User: The target is a DUF3347 domain-containing protein from Cytophagia.

Target sequence: MKTFIHRTFVYGCAFALGTLGLVACGPDKDPKMEEAGKIHLASMEIEEALHEQIEGIDSLKVVLNDKKKSLTDAAAIASIDSTVAQLDAVAKSFEEWEENLVEVPGLPHEHHHHEGEEHHDHKPAPEVSGEQMIEIQKEIKANIEKIKADLESVQEKVKKVL

Starting minibinder: GPPPPSPEEEALIRRLRRRLAEEEGIDPEVDFPLSAALWVVRRNAGRGSGFNFRQLLIIARAHRRELAAQ

Computed backbone of the complex, before any changes:
């Protein structure tokens, strides 16, 4: 215990100027949880940026399958089939990512609206420490970053087969 | 201590530990013991709005990594 005159609000007036709002500090002002919240929002920014590209996958598959109809070379056909399968895998990974989000206490739910998904299931944030939430949100962010990289990779492959 | 796990808790713990072992390449008997898995399950799966299994797995991974860092 540091009685040290942390209550030295008396002498540490310059210090106390910053701490006069101590009674205004809410129980959810955990710096680690705030850091986790920033990571969560960064993940949602990436999701938002990817959303339109993911929605375009169905149209891209139509174009690829139409091109395949004009091919007779088995290697070229297999390359298109592989590309379509990779597009499907990316779209599936993105859907799964959205279904498995973990909320951070004190953040608005409105930041991850998306059409066509079951979003009525707004689960409360898990009972974990701020440190654990940072690790959770880092994993979630790493997962959407991998989806972005996989999407970019398959988009390059599309250029090669069209 | 805490009460022993229910059959439902045991099934969920086995599923979590198996899946974590597959994804992380760990030995769950050593690296994610029963007590750690039970802690995760009781804090996060027994609630009214319960997390799905994939969410529980993400939470469990974070808990394991925190334990390994101690």
């Amino acid at each position: 215990m540091k009685t040290f005159i942390h209550r030295t609000f008396v002498y540490g007036c310059a210090f106390a100027l910053g701490t006069l709002g101590l009674v205004a500090c809410g129980p959810d002002k955990d710096p680690k949880m705030e850091e986790a919240g920033k990571i969560h929002l960064a993940s949602m920014e990436i999701e938002e940026a990817l959303h339109e590209q993911i929605e375009g996958i169905d149209s891209l598959k139509v174009v690829l399958n139409d091109k395949k109809k004009s091919l007779t070379d088995a290697a070229a056909i297999a390359s298109i089939d592989s590309t379509v399968a990779q597009l499907d895998a990316v779209a599936k990974s993105f859907e799964e990512w959205e279904e498995n989000l973990v909320e951070v206490p004190g953040l608005p739910h409105e930041h991850h609206h998306h059409e066509g998904e079951e979003h009525h299931d707004h689960k409360p944030a898990p009972e974990v420490s701020g440190e654990q939430m940072i690790e959770i949100q880092k994993e979630i962010k790493a997962n959407i970053e991998k989806i972005k990289a996989d999407l970019e990779s398959v988009q390059e492959k599309v250029k090669k087969v069209l | 201590g805490p009460p022993p796990p229910s059959p439902e808790e045991e099934a969920l713990i086995r599923r979590l530990r198996r899946r974590l072992a597959e994804e992380e390449g760990i030995d769950p008997e050593v690296d994610f013991p029963l007590s750690a898995a039970l802690w995760v399950v009781r804090r996060n799966a027994g609630r009214g709005s319960g997390f799905n299994f994939r969410q529980l797995l993400i939470i469990a991974r974070a808990h394991r990594r925190e334990l390994a860092a101690q």

All structures and outcomes here come from computation, not measurement.

In the first trial, does the binder swap Gly50Asn make binding tighter or looser?

Model: Neither; predicted binding is about the same, so the starting design remains the template, the best design so far. It has no reliable docking position, and although the variant's Asn50 makes a backbone hydrogen bond to target Lys123, no clear gain follows.

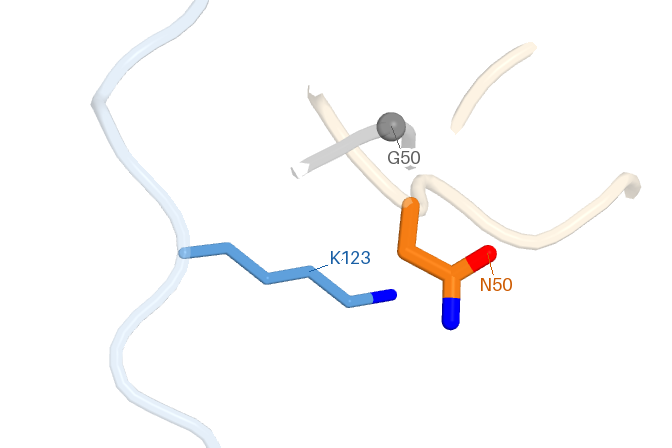
Gly50Asn beside target Lys123, with the old side chain gray, the new one orange and target residues blue. Each close-up shows one of several predicted models, with close polar atoms joined by dashes; a bond that most other predictions lack is treated as absent in the text.

User: Does the binder attach better after Ile58Asp?

Model: No, it is predicted to attach less well. A hydrophobic side chain in helix 3 becomes a charged one, but neither version docks convincingly enough for contacts to explain the loss.

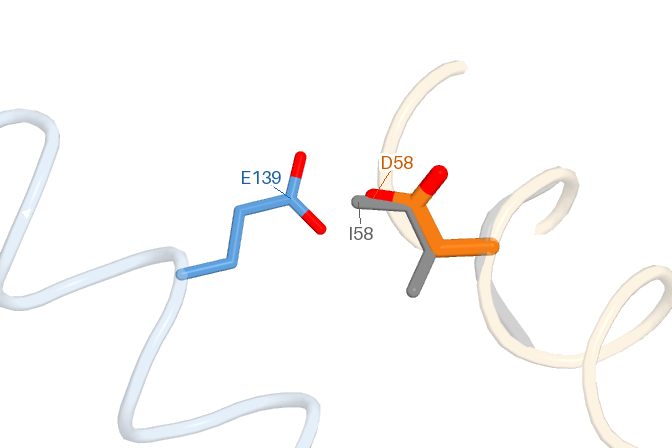
Ile58Asp near target Glu139, with the old binder overlaid on the new pose.

User: Does Gln55Trp improve binding?

Model: No, it worsens predicted binding. A bulky ring replaces an amide in helix 3, and the binder's placement stays uncertain.

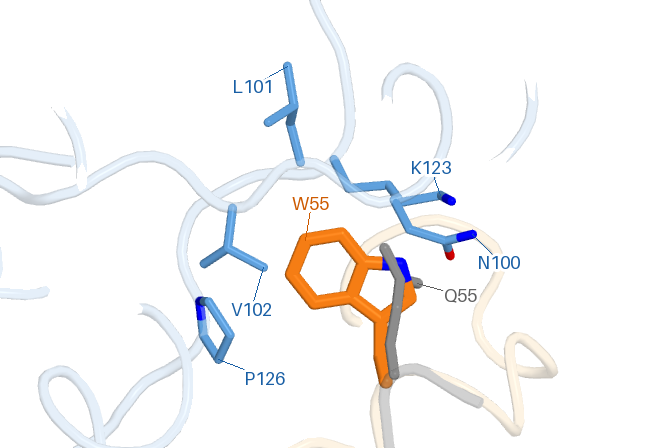
Gln55Trp near target Asn100, Val102 and Lys123, with the old binder overlaid on the new pose.

User: Does Trp39Glu bind more tightly or more loosely than the template?

Model: More tightly, by prediction, and it becomes the template. The binder now settles into a position, yet Glu39 in helix 2 makes no lasting contact with the target, so the benefit may be indirect.

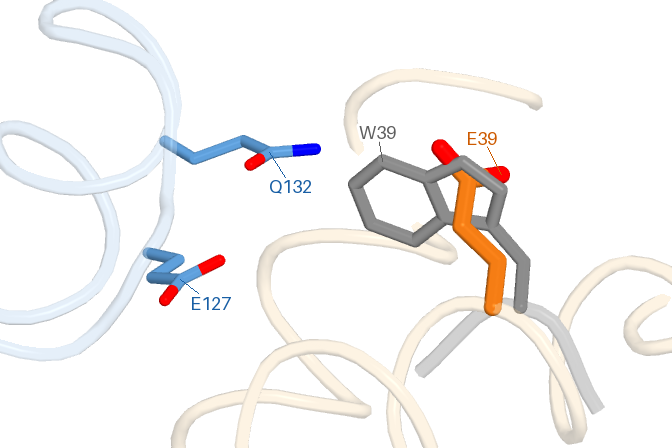
Trp39Glu with target Glu127 and Gln132.

User: Is attachment better after Asn44Gln?

Model: Yes, far better in the model, and the swap is kept. Asn44 in binder helix 2 already hydrogen-bonds to the backbone of target Glu127. Glutamine preserves that bond and also rests against target Pro126 and Glu127, suggesting that its extra methylene gives a closer fit to this loop.

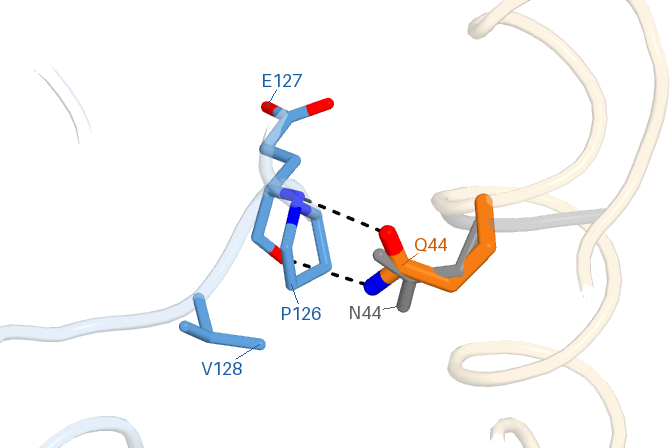
Asn44Gln with target Pro126, Glu127 and Val128.

User: Does His63Tyr improve binding?

Model: No, predicted binding is much worse. His63 in binder helix 3 hydrogen-bonds to target Gln132, whereas the tyrosine variant has no dependable placement. The larger ring may not fit the geometry of that bond.

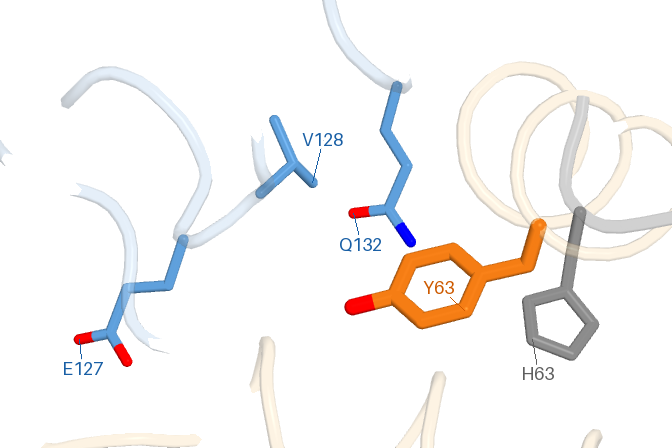
His63Tyr with target Glu127, Val128 and Gln132.

User: Is binding tighter or looser with Ile58Val?

Model: Much looser, as computed. Both side chains lie against target Ile136 and Glu139, so the contact partners alone don't explain the drop. The shorter valine may fill the space less well.

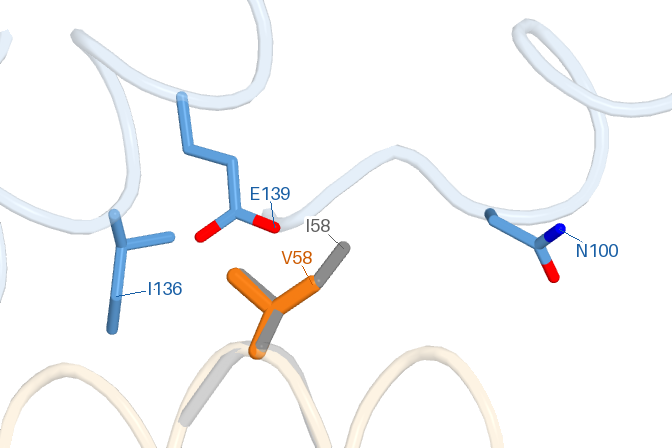
Ile58Val with target Asn100, Ile136 and Glu139.

User: Does Ala62Ser help the binder attach?

Model: No, it is expected to attach far less well. Ala62 in binder helix 3 nestles against target Gln132 and Ile136, and with serine the docking becomes unreliable. A hydroxyl may be costly to bury beside the target's isoleucine.

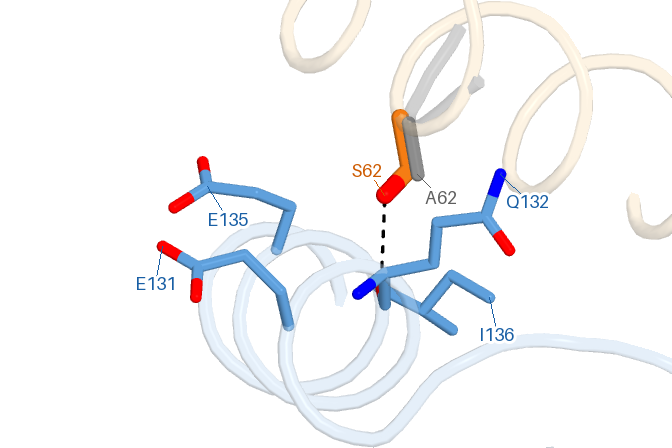
Ala62Ser with target Glu131, Gln132, Glu135 and Ile136.

User: Does Arg43His improve binding?

Model: No, it makes modelled binding much worse. Arg43 in binder helix 2 leans on target Glu127. Histidine keeps that contact and even adds hydrogen bonds to the glutamate's backbone and side chain. Losing a positive charge beside this acid may outweigh them.

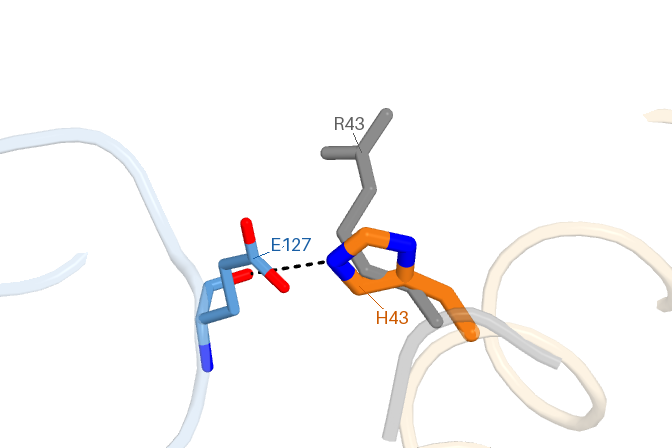
Arg43His with target Glu127.

User: Does Ile58Met tighten or loosen binding?

Model: It tightens predicted binding and joins the template. Where isoleucine meets target Ile136 and Glu139, methionine meets Asn100, Glu139 and Ile140, and binder Gln55 gains contact with target Val102. The longer, flexible chain seems to reach farther across this patch.

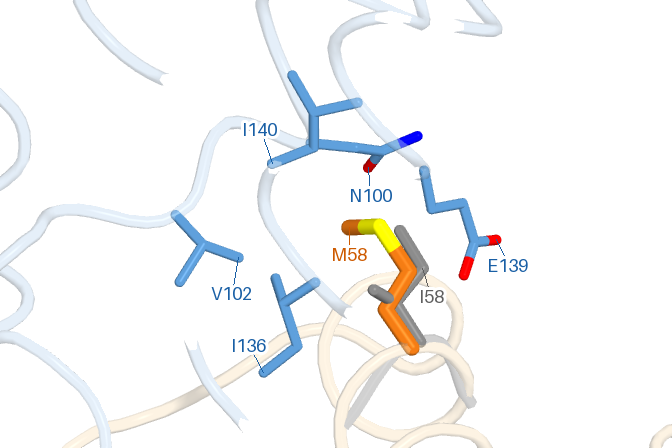
Ile58Met with target Asn100, Val102, Ile136, Glu139 and Ile140.

User: On this template, does the binder attach better after Gly50Asn?

Model: No, about as before in the prediction, so the template keeps glycine. A glancing contact with target Lys123 becomes a backbone hydrogen bond, but binder Arg47 loses its bond to the backbone of target Ala125. The changes may cancel.

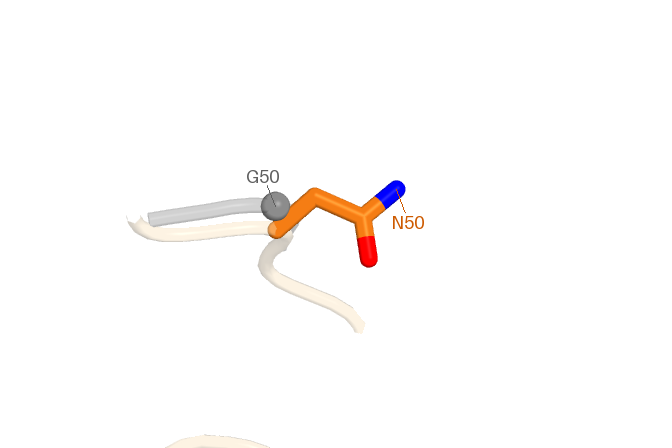
Gly50Asn with the old binder overlaid on the new pose and no target residue near enough to draw.

User: Does Met58Leu improve binding?

Model: No, it weakens predicted binding. Leucine still touches target Glu139 and Ile140 but loses Asn100, which suggests that reach matters here as well as hydrophobicity.

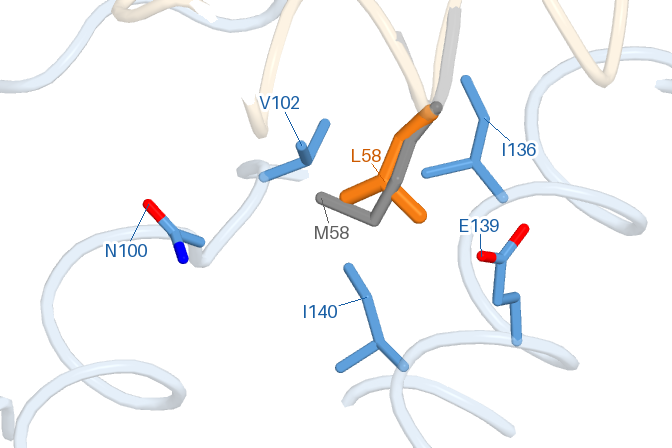
Met58Leu with target Asn100, Val102, Ile136, Glu139 and Ile140.

User: Does Phe51Glu/Ile59Trp/Ala62Lys bind more tightly or more loosely?

Model: Far more loosely, by prediction. In the template, Phe51 sits against target Lys123 and Pro126, Ile59 against target Pro126 and Ile136, and Ala62 against target Gln132 and Ile136. The variant no longer docks reliably. Charge and bulk probably disrupt this nonpolar packing, though no single swap can be blamed.

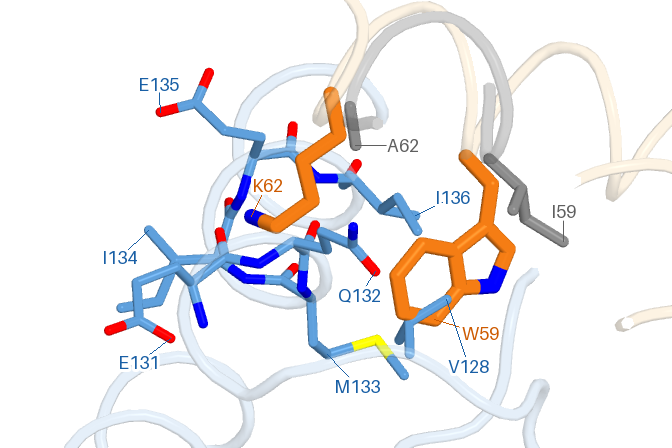
Ala62Lys and Ile59Trp near target Gln132, Glu135 and Ile136, with the variant overlaid on the template's pose.

User: Is attachment better after Glu24Asp/Gly50Asn/Arg54Glu?

Model: Yes, predicted attachment is better, and all three swaps carry forward. Binder position 24, in helix 1, has no persistent target contact either way, and position 54 touches target Asn100 before and after. Binder Asn50 again makes a backbone hydrogen bond to target Lys123, which glycine only grazes. Since Gly50Asn alone is neutral, the gain presumably involves the other swaps or the combination, but the contacts don't show how.

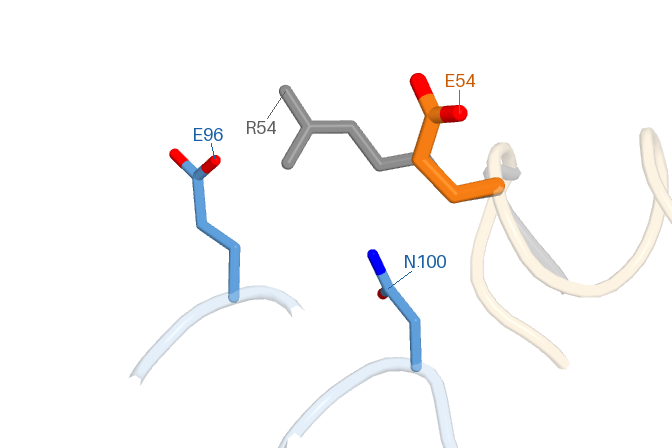
Arg54Glu with target Glu96 and Asn100.

User: Does Gln44Arg improve binding?

Model: No, computed binding is worse. Arginine only brushes target Glu127, giving up glutamine's hydrogen bond and its packing against the loop. Binder Arg43 gains a hydrogen bond to target Gln132, but binder Arg47 and Ile59 lose their packing against target Glu127 and Pro126, respectively. Arginine may be too long for this spot.

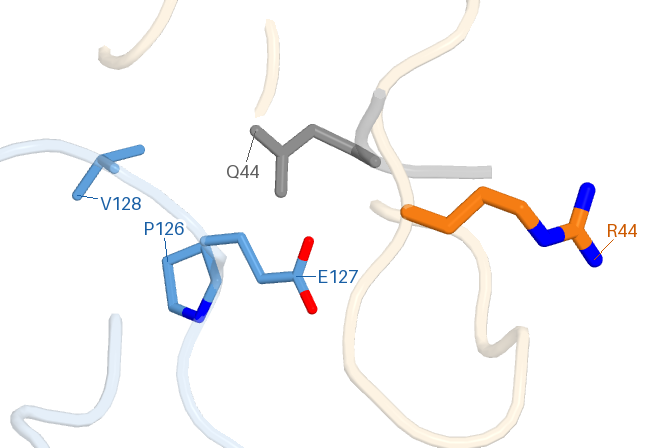
Gln44Arg with target Pro126, Glu127 and Val128.

User: Is binding tighter or looser with Arg43Asn/Gln44Met/Ser49Leu?

Model: Looser, in the model. Binder position 43 loses target Glu127, and position 49 loses its faint touch on target Pro124. Binder Met44 still meets target Pro126 but lacks the amide that bonds to the backbone of Glu127. Weaker engagement of this loop is a plausible cause, though the trial doesn't separate the swaps.

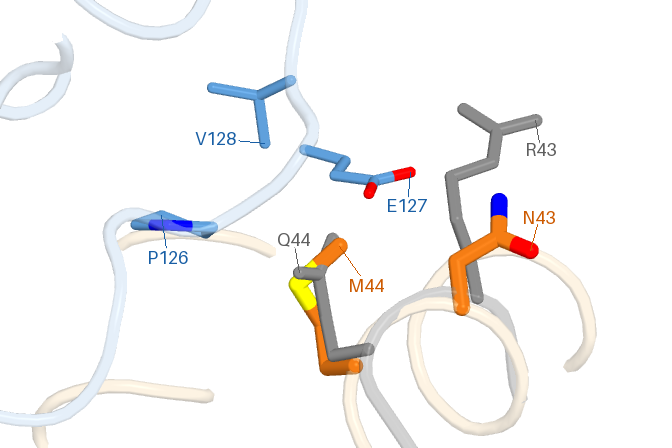
Gln44Met and Arg43Asn with target Pro126, Glu127 and Val128.

User: Which design is best overall?

Model: The one carrying Glu24Asp/Trp39Glu/Asn44Gln/Gly50Asn/Arg54Glu/Ile58Met. It has a confidently modelled interface and is predicted to bind far better than the starting design.

Final sequence: GPPPPSPEEEALIRRLRRRLAEEDGIDPEVDFPLSAALEVVRRQAGRGSNFNFEQLLMIARAHRRELAAQ

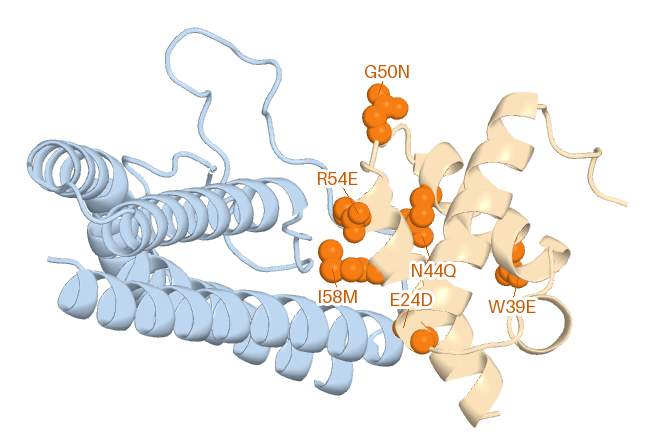
The final complex, with the target pale blue, the binder pale orange and side chains that differ from the start as orange spheres.

User: What does this target want from a binder?

Model: The predictions favor a binder that holds both the target loop from Lys123 to Glu127 and the target helix from Gln132 to Ile140.

Against the loop, they favor glutamine at binder position 44, which combines packing with a hydrogen bond to the target backbone, over asparagine or arginine. They also prefer arginine to histidine at 43. Binder Arg47, Phe51 and Ile59 gather around target Pro126.

Against the helix, they favor long, nonpolar methionine at binder position 58, small alanine at 62 and hydrogen-bonding histidine at 63. Binder Arg61 and Arg65 form salt bridges with target Glu139 and Glu135, though no trial tests them. Nearby, the amides of binder Asn52 and Gln55 bond to the target backbone at Glu99 and Leu101. Glutamate is preferred to tryptophan at binder position 39, despite making no stable contact.

On the binder, the predictions argue against branched or acidic residues at 58, serine at 62, larger aromatics at 55 or 63, and adding charge and bulk together across 51, 59 and 62.